# Mutating an antibody against a HicB-like antitoxin

The target is a HicB-like antitoxin domain-containing protein: MKTISEIRKGGIDFEIAIEQDEDGWVIVTIPALPGCVSQGKTESEAKKNSAEAIGLHLSALARDSLTRRLPGEPGGSP

The starting binder is an antibody Fv: VH: EVQLVESGAEVKKPGSSVKVSCKASGGFKKRYAITWVRQAPGQGLEWVGGFILVTKTANYAQKFQGRVTITADESTSTAYMELTSLTSEDTAVYYCARDMFVRGFVDYPWGQGTLVTVSS VL: DIQLTQSPSSLSASVGDRVTITCQASQDVYKALNWYQQKPGKAPNLLIYDATNLQTGVPSRFRGSGSGTDFTFTISSLQPEDIATYYCQQIFGFRFTFGQGTRLEIK

Co-folded model of the target and the binder:
């Protein structure tokens, strides 16, 4: 069963989806950030971990965007 | 106790494909990711890609983009790595490992490895 | 992809010695760096995760430090069973990479 909630990070509110697996672990996914996942043994722990995961995920995305936009570079070929 | 058991060794011809399986004895949990790592004879470890079970998304190393597909079948608790257009440079032991993309708790068992040999 | 360069590529040391291996990333990976031990014919084992955290069951003589681009792995007092190849791995973002490995032998 999924529960929809919210978490604030870096001045932004993120919608989060909270669910448990069969072992009682709490999993947090962030719909706006595909591939950003965190977990914990409790909901409180999972939410704390998700705030950190969001920060790292945004840093990775910003790094990628900044590299592709540097002046004088060809259009971001791999 | 969780074990990852991989499929048996394979001998393949250049230009063909291989699909290696990895079964988790404790089953799949949504909190897991499955990672594939290879090691050519006498060489270092090379990350091939991974699959996040809860989001059903895969990421691949740049050199394998377009040639590799990593999937998972939750009903059988089995992950698969398929590599196409094989060359002799793909000869390696292919390991699967269970990974957790979540800080604060890490569990990292590995499979025994599957030797894939590509020769004419 | 982010490149990791380990130093040295190989080394020999005596039992009881302090062993230090470095890993340098081509880009900032924050603390998203793991260390693995691999013995011949075996799958790798995770020793250190997130740069500094000792995995459960790993002896306390193993230590990791660093952040950003410069990371260090240390064995405080080398034991005979520590003969292995050691790898760093970065797990920042979406595509992971391994260092080229450091082969450790006992004199």
């Amino acid at each position: 069963m999924k529960t929809i909630s919210e978490i604030r990070k870096g001045g932004i509110d993120f919608e989060i989806a909270i669910e448990q697996d069969e072992d009682g672990w709490v999993i947090v996914t962030i719909p706006a950030l595909p591939g950003c996942v965190s977990q914990g043994k409790t909901e409180s722990e999972a939410k704390k971990n998700s705030a950190e995961a969001i920060g790292l995920h945004l840093s990775a995305l910003a790094r990628d965007s900044l590299t592709r936009r540097l002046p004088g570079e060809p259009g971001g070929s791999p | 106790e969780v074990q990852l058991v991989e499929s048996g060794a394979e001998v393949k011809k250049p230009g063909s494909s291989v699909k290696v399986s990895c079964k988790a004895s404790g089953g799949f949990k949504k909190r897991y990711a499955i990672t594939w790592v290879r090691q050519a004879p006498g060489q270092g470890l090379e990350w091939v890609g991974g699959f996040i079970l809860v989001t059903k998304t895969a990421n691949y190393a740049q050199k394998f983009q377009g040639r590799v597909t990593i999937t998972a079948d939750e009903s059988t608790s089995t992950a698969y790595m398929e590599l196409t257009s094989l060359t002799s440079e793909d000869t390696a032991v292919y390991y699967c490992a269970r990974d957790m993309f979540v800080r604060g708790f890490v569990d990292y068992p590995w499979g025994q490895g599957t030797l894939v040999t590509v020769s004419s | 992809d982010i490149q990791l360069t380990q130093s040295p590529s190989s080394l020999s040391a005596s039992v009881g010695d302090r062993v230090t291996i470095t890993c340098q990333a081509s880009q900032d990976v924050y603390k998203a760096l793991n260390w693995y031990q691999q013995k011949p014919g075996k799958a790798p084992n995770l020793l250190i995760y997130d740069a500094t955290n000792l995995q459960t069951g790993v002896p306390s003589r193993f230590r990791g430090s660093g952040s950003g681009t410069d990371f260090t792995f240390t064995i405080s007092s080398l034991q005979p069973e520590d003969i292995a190849t050691y790898y760093c791995q970065q797990i920042f973002g979406f595509r992971f990479t391994f260092g080229q490995g450091t082969r450790l032998e006992i004199k």

Residues are numbered sequentially along each chain, not by an antibody convention. Every structure and outcome here is a model's prediction, and none has been checked by experiment.

## The site

The heavy chain covers the target's strands and an acidic loop. Heavy-chain Lys30 pairs with target Glu19, and heavy-chain Arg31 with target Asp21 and Asp23. Nearby, hydrophobic heavy-chain residues rest on target Trp25, Ile27, Val37 and Gln39. The light chain faces a helix carrying target Leu56, Ser59, Ala60 and Arg63.

Each round mutates the best design so far, called the reference.

## Round 1: light-chain Q27F and F92L

After Q27F and F92L, the binder is predicted to gain affinity over the starting design. Light-chain Phe27 lies against target Arg63, which glutamine only grazed. Light-chain Leu92 keeps target Ala60 but trades Ser59 and Arg63 for Leu56, a natural partner for an aliphatic side chain.

The pose shifts, and light-chain Phe94 leaves target His57 and Leu61. Either mutation could drive the gain, and both carry forward.

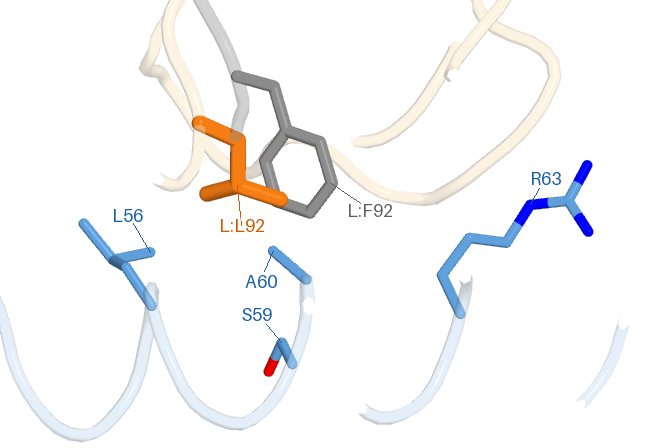
Light-chain F92L, with the old side chain gray, the new one orange, and target Leu56, Ser59, Ala60 and Arg63 blue. Dashes in these pictures mark polar contacts in a single prediction; the discussion ignores those that don't recur across predictions.

## Round 2: heavy-chain V54R and T55Q, light-chain L92W

In predicted binding, the reference has a large advantage over this variant. Heavy-chain Val54 normally sits on target Glu19, Ile27, Thr29 and Val37, with heavy-chain Thr55 also on Thr29. Enlarging both, along with light-chain Leu92, leaves no reliable pose. Crowding is plausible, but no single mutation can be blamed.

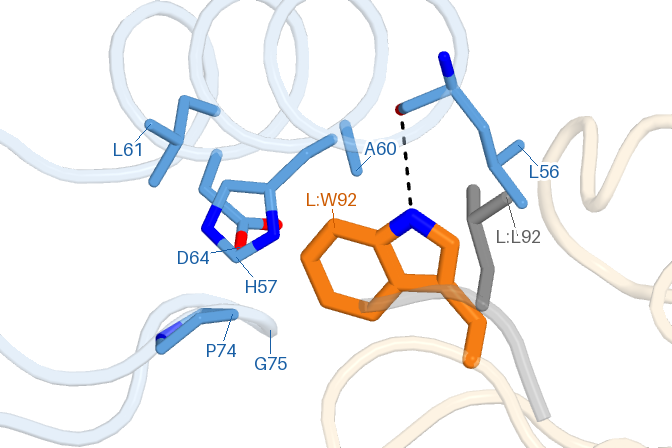
Light-chain L92W near target Leu56, His57, Ala60, Leu61 and Asp64.

## Round 3: heavy-chain V54A, light-chain L92F

Together, V54A and L92F are predicted to be detrimental to binding. Heavy-chain Ala54 hardly reaches target Ile27, Thr29 and Val37, which valine covered. Light-chain Phe92 keeps target Leu56 and Ala60 and adds Ser59, so the underfilled strand patch seems the likelier cause.

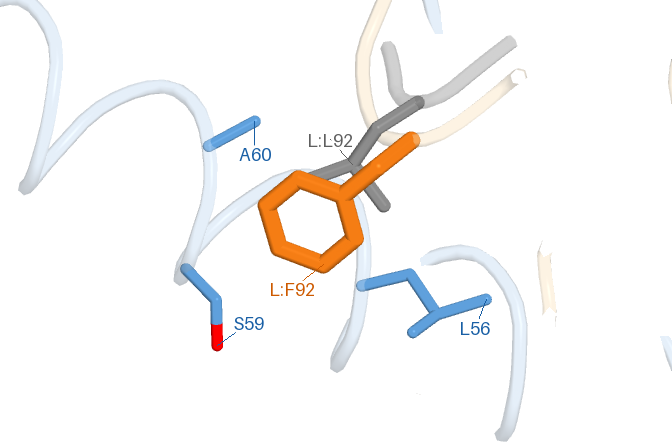
Light-chain L92F beside target Leu56, Ser59 and Ala60.

## Round 4: heavy-chain T55V and F105T, light-chain Y30F and L92K

With these mutations, the modelled hold on the target loosens sharply, and no dependable pose emerges. The old contacts suggest why. Light-chain Y30F removes the hydroxyl that can bond to target Ser59, and L92K puts a charge by target Leu56 and Ala60. Heavy-chain F105T takes a ring off target Trp25, while T55V removes a hydroxyl beside target Thr29.

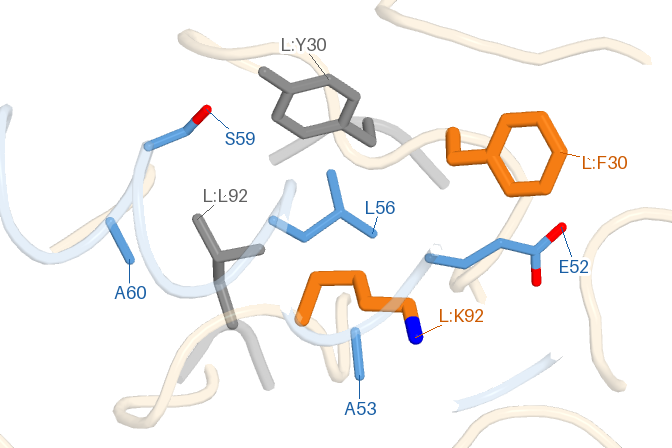
Light-chain L92K and Y30F near target Glu52, Leu56, Ser59 and Ala60.

## Round 5: heavy-chain V54F

After V54F, the binder is expected to lose affinity relative to the reference. Its placement becomes uncertain, so the ring's contacts are unknown. Since the alanine and arginine variants also fall behind, the surface around target Ile27, Thr29 and Val37 appears to suit something valine-sized.

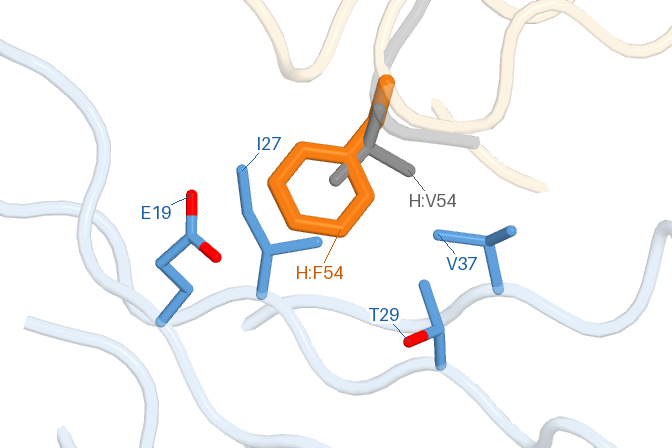
Heavy-chain V54F with target Glu19, Ile27, Thr29 and Val37.

## Round 6: heavy-chain R31I and T55Q

Against R31I and T55Q, the reference wins on computed binding by a wide margin. Heavy-chain Arg31 forms salt bridges with target Asp21 and Asp23, lies along Trp25 and Ile27, and makes a backbone hydrogen bond with Gln39. Isoleucine cannot supply that charge, which may explain the lack of a settled pose, though T55Q beside target Thr29 could contribute.

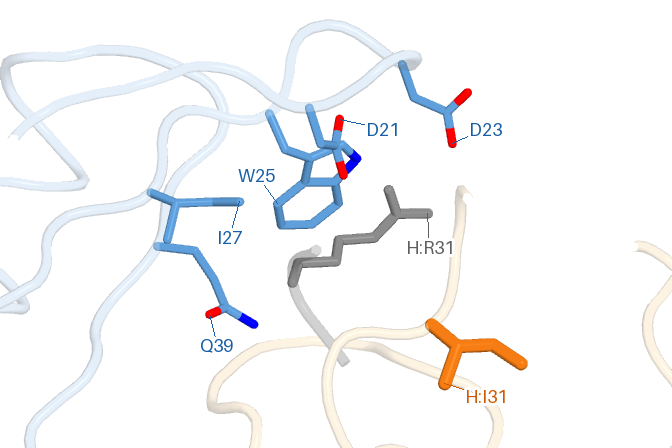
Heavy-chain R31I, overlaid on the reference pose, with target Asp21, Asp23, Trp25, Ile27 and Gln39.

## Round 7: heavy-chain M100R, light-chain F27Q and G93P

This combination is predicted to be roughly neutral for binding. In a shifted pose, light-chain Pro93 meets target Leu56, His57 and Ala60, where glycine offered little. Meanwhile heavy-chain Arg100 gives up methionine's contacts with target Trp25 and Gln39, and light-chain Gln27 only brushes target Arg63. Gains and losses may cancel, and the reference stays.

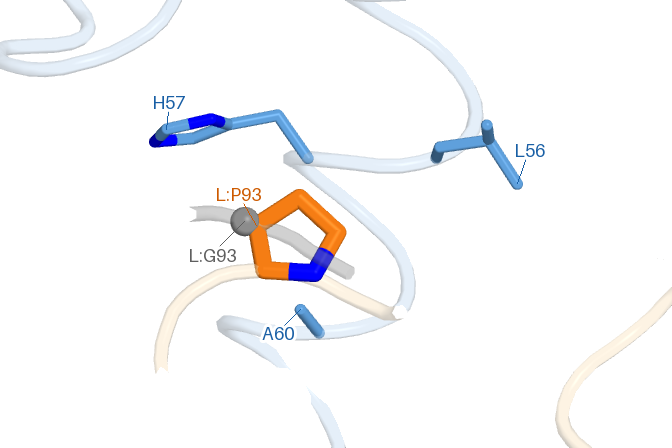
Light-chain G93P beside target Leu56, His57 and Ala60.

## Round 8: heavy-chain F105Y

With F105Y, the predicted hold on the target tightens. Heavy-chain Tyr105 keeps the ring on target Trp25 and also reaches Lys41, while heavy-chain Val102 gains a backbone hydrogen bond to target Gln39. The added hydroxyl probably suits the polar rim of this aromatic contact. The variant becomes the reference.

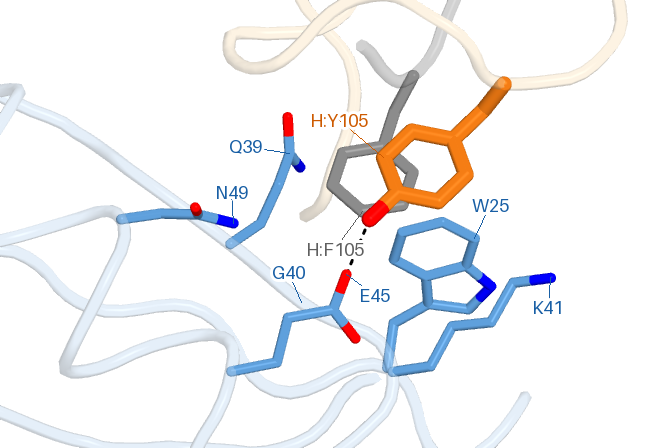
Heavy-chain F105Y among target Trp25, Gln39, Lys41, Glu45 and Asn49.

## Round 9: heavy-chain A58T, light-chain F94P

After A58T and F94P, computed affinity falls below that of the reference. Heavy-chain position 58 stays off the target. Light-chain Pro94 reaches target Asp64, whereas phenylalanine merely skimmed Gly35. However, heavy-chain Phe101 loses its backbone hydrogen bond to target Gln39, which may outweigh the new contact.

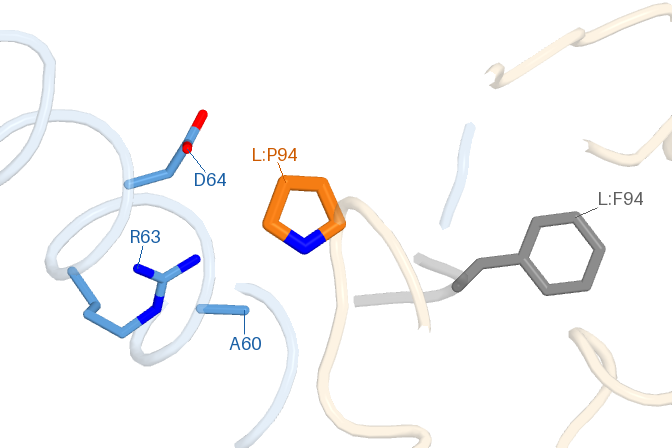
Light-chain F94P, with the old binder overlaid on the new pose, near target Ala60, Arg63 and Asp64.

## Round 10: heavy-chain M100G, light-chain L92F

Predicted binding favors the reference over this pair. Heavy-chain Gly100 has no side chain to cover target Trp25 and Gln39, the pose shifts, and heavy-chain Arg31 loses its backbone bond to Gln39. Light-chain Phe92 again adds target Ser59, apparently without compensating.

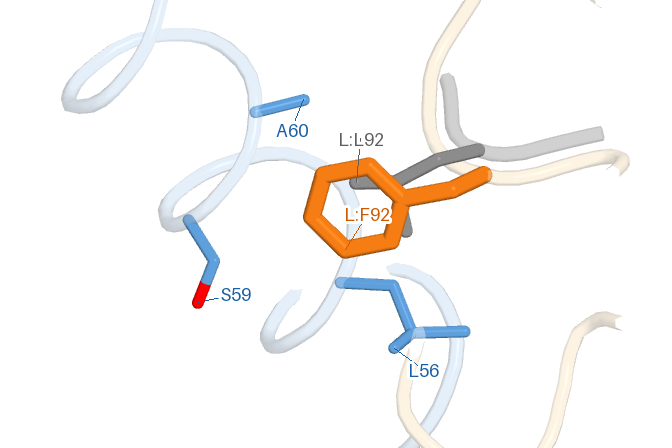
Light-chain L92F with target Leu56, Ser59 and Ala60.

## Round 11: light-chain F94P

Applied alone, F94P is predicted to be highly detrimental to binding. A faint touch on target Gly35 gives way to no lasting contact, too small a change to explain the drop. The cost may be indirect, since heavy-chain Met100 loses its contact with target Gln39 and heavy-chain Phe101 loses its backbone bond there.

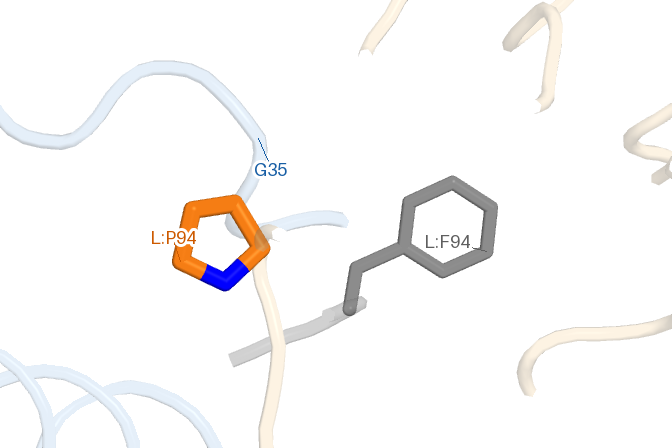
Light-chain F94P near target Gly35.

## Round 12: heavy-chain F28L, light-chain A32L, I91T and F94P

With this set, the modelled grip on the target tightens. Light-chain Leu32 reaches target Leu56, which alanine did not, and light-chain Pro94 now settles on target Ala60 and Asp64. Neither heavy-chain Leu28 nor light-chain Thr91 steadily touches the target.

Unlike in rounds 9 and 11, the backbone bonds to target Gln39 all survive. Proline's value thus seems to depend on its neighbors, though no mutation is isolated here. The whole set joins the reference.

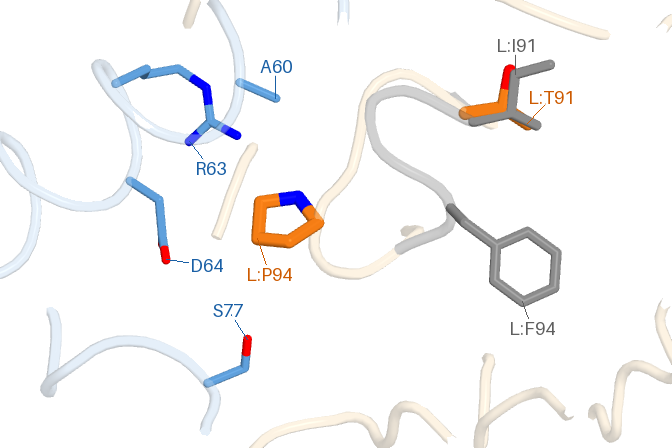
Light-chain F94P and I91T, with the old binder overlaid on the new pose, near target Ala60, Arg63 and Asp64.

## Round 13: heavy-chain K29F, light-chain F27Y and L92T

After these mutations, the binder shows a steep predicted loss in affinity and cannot be placed reliably. Heavy-chain K29F removes the charge that paired with target Glu22 and Asp23. Light-chain L92T offers less hydrophobic surface to target Leu56 and Ala60, and F27Y adds a hydroxyl to the ring against target Arg63 and Thr67. Any of these could contribute.

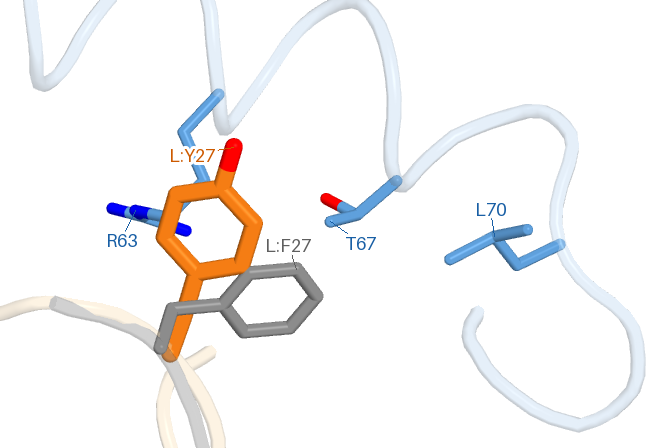
Light-chain F27Y, overlaid on the reference pose, with target Arg63, Thr67 and Leu70.

## Round 14: heavy-chain Y105K, light-chain P94V

Between this variant and the reference, the computed binding advantage goes to the reference. Heavy-chain Lys105 abandons target Trp25 and sits near Lys41, where like charges probably repel. Light-chain Val94 touches target Gly35 instead of Ala60 and Asp64. Heavy-chain Arg31, Phe101 and Val102 all lose their backbone bonds to target Gln39.

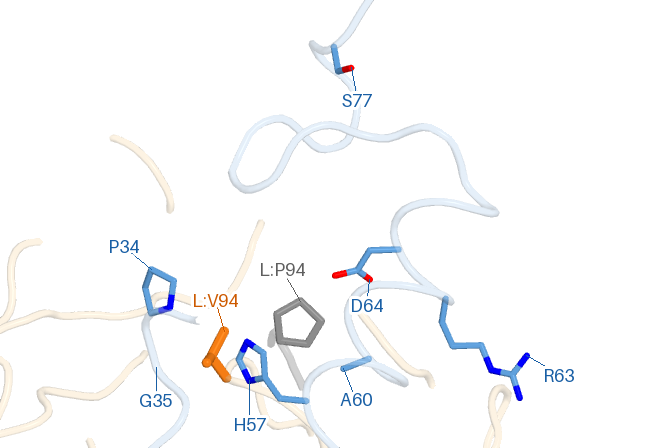
Light-chain P94V with target Gly35, His57, Ala60 and Asp64.

## Round 15: heavy-chain M100R and Y105F, light-chain F27Q and P94F

These mutations are predicted to harm binding severely. Heavy-chain Phe105 retains target Trp25, but heavy-chain Arg100 loses it and scarcely meets Gln39. Light-chain Gln27 releases target Arg63 and Thr67, and light-chain Phe94 leaves target Ala60 and Asp64. Thinning both halves of the interface at once may explain the size of the loss.

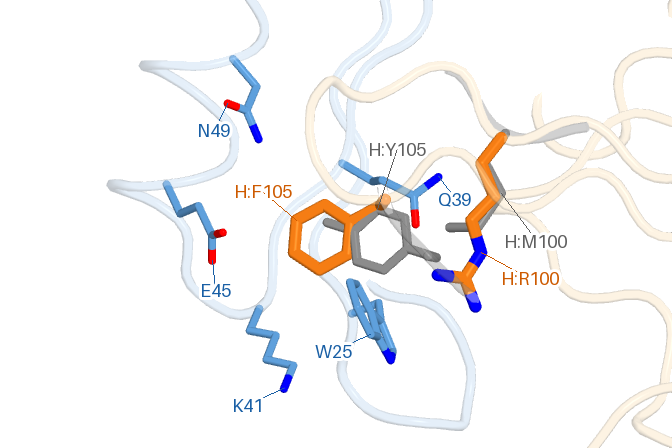
Heavy-chain Y105F and M100R near target Trp25, Gln39, Lys41, Glu45 and Asn49.

## Round 16: heavy-chain L53P and M100G, light-chain F27Q and L92F

With this combination, the expected hold on the target loosens. Heavy-chain position 53 remains out of contact, while M100G again uncovers target Trp25 and Gln39. Light-chain Gln27 keeps only a trace of contact with target Arg63, and light-chain Phe92 swaps target Leu56 for Ser59. Heavy-chain Arg31 and Phe101 also lose their backbone bonds to target Gln39.

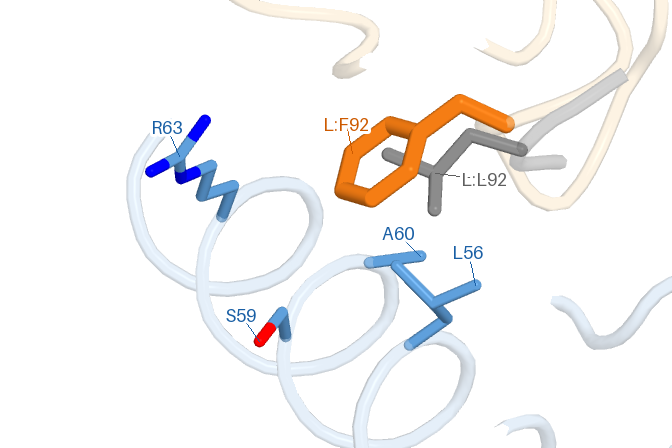
Light-chain L92F beside target Leu56, Ser59, Ala60 and Arg63.

## Round 17: heavy-chain L53I, A58T and V106S

After L53I, A58T and V106S, the binder gains predicted affinity over the reference. None of these positions steadily touches the target before or after, so their own contacts explain nothing. Heavy-chain Tyr105, however, now rests against target Glu45 and hydrogen-bonds to Asn49, perhaps because its loop sits differently. The mutations are kept.

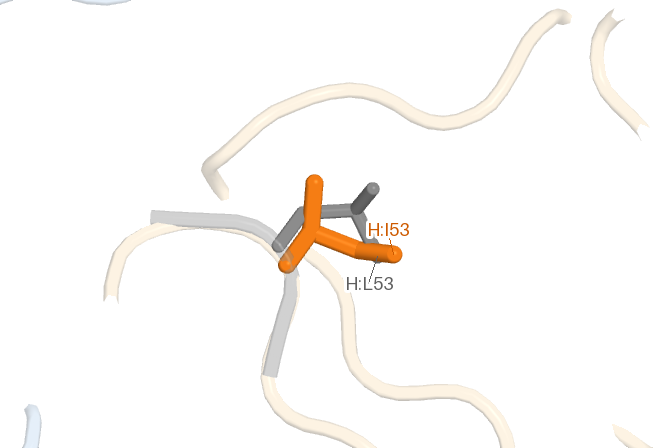
Heavy-chain L53I, with no target residue close enough to draw.

## The resulting design

The round 17 variant is the best overall, with a confidently modelled interface and far better predicted binding than the start. It carries heavy-chain F28L, L53I, A58T, F105Y and V106S, and light-chain Q27F, A32L, I91T, F92L and F94P.

Its sequence is: VH: EVQLVESGAEVKKPGSSVKVSCKASGGLKKRYAITWVRQAPGQGLEWVGGFIIVTKTTNYAQKFQGRVTITADESTSTAYMELTSLTSEDTAVYYCARDMFVRGYSDYPWGQGTLVTVSS VL: DIQLTQSPSSLSASVGDRVTITCQASFDVYKLLNWYQQKPGKAPNLLIYDATNLQTGVPSRFRGSGSGTDFTFTISSLQPEDIATYYCQQTLGPRFTFGQGTRLEIK

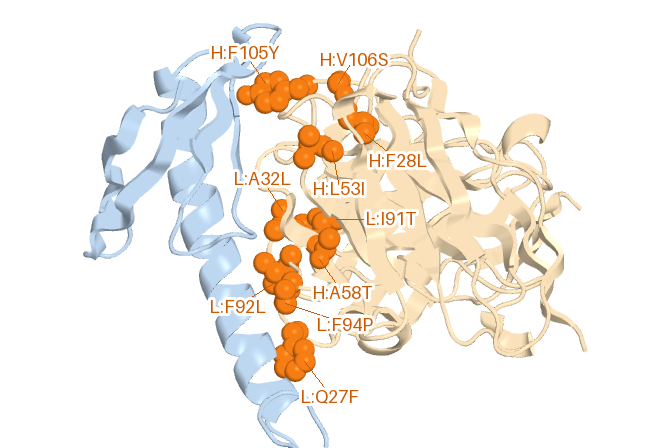
The final complex, with the target pale blue, the binder pale orange, and side chains that differ from the start as orange spheres.

## What this target wants

On the heavy chain, the predictions favor positive charges at 29, 30 and 31, facing target Glu19, Asp21 and Asp23. They favor a compact valine at 54 on the strands, methionine at 100 across target Trp25 and Gln39, and tyrosine at 105, whose ring covers Trp25 while its hydroxyl can reach target Glu45 and Asn49. Backbone bonds from heavy-chain 31, 101 and 102 to target Gln39 look worth preserving, since their loss repeatedly accompanies weaker predicted binding.

On the light chain, they favor phenylalanine at 27 against target Arg63, tyrosine at 30 bonding to target Ser59, and leucines at 32 and 92 around target Leu56. Proline at 94 is favored only alongside the other round 12 mutations. Most of these preferences come from combined changes, so they are less certain than those at heavy-chain 54 and 105.

The predictions argue against resizing heavy-chain 54, stripping the side chain from heavy-chain 100, or removing charges opposite the target's acidic loop. They also discourage lysine near target Lys41, and bulky or polar residues at light-chain 92.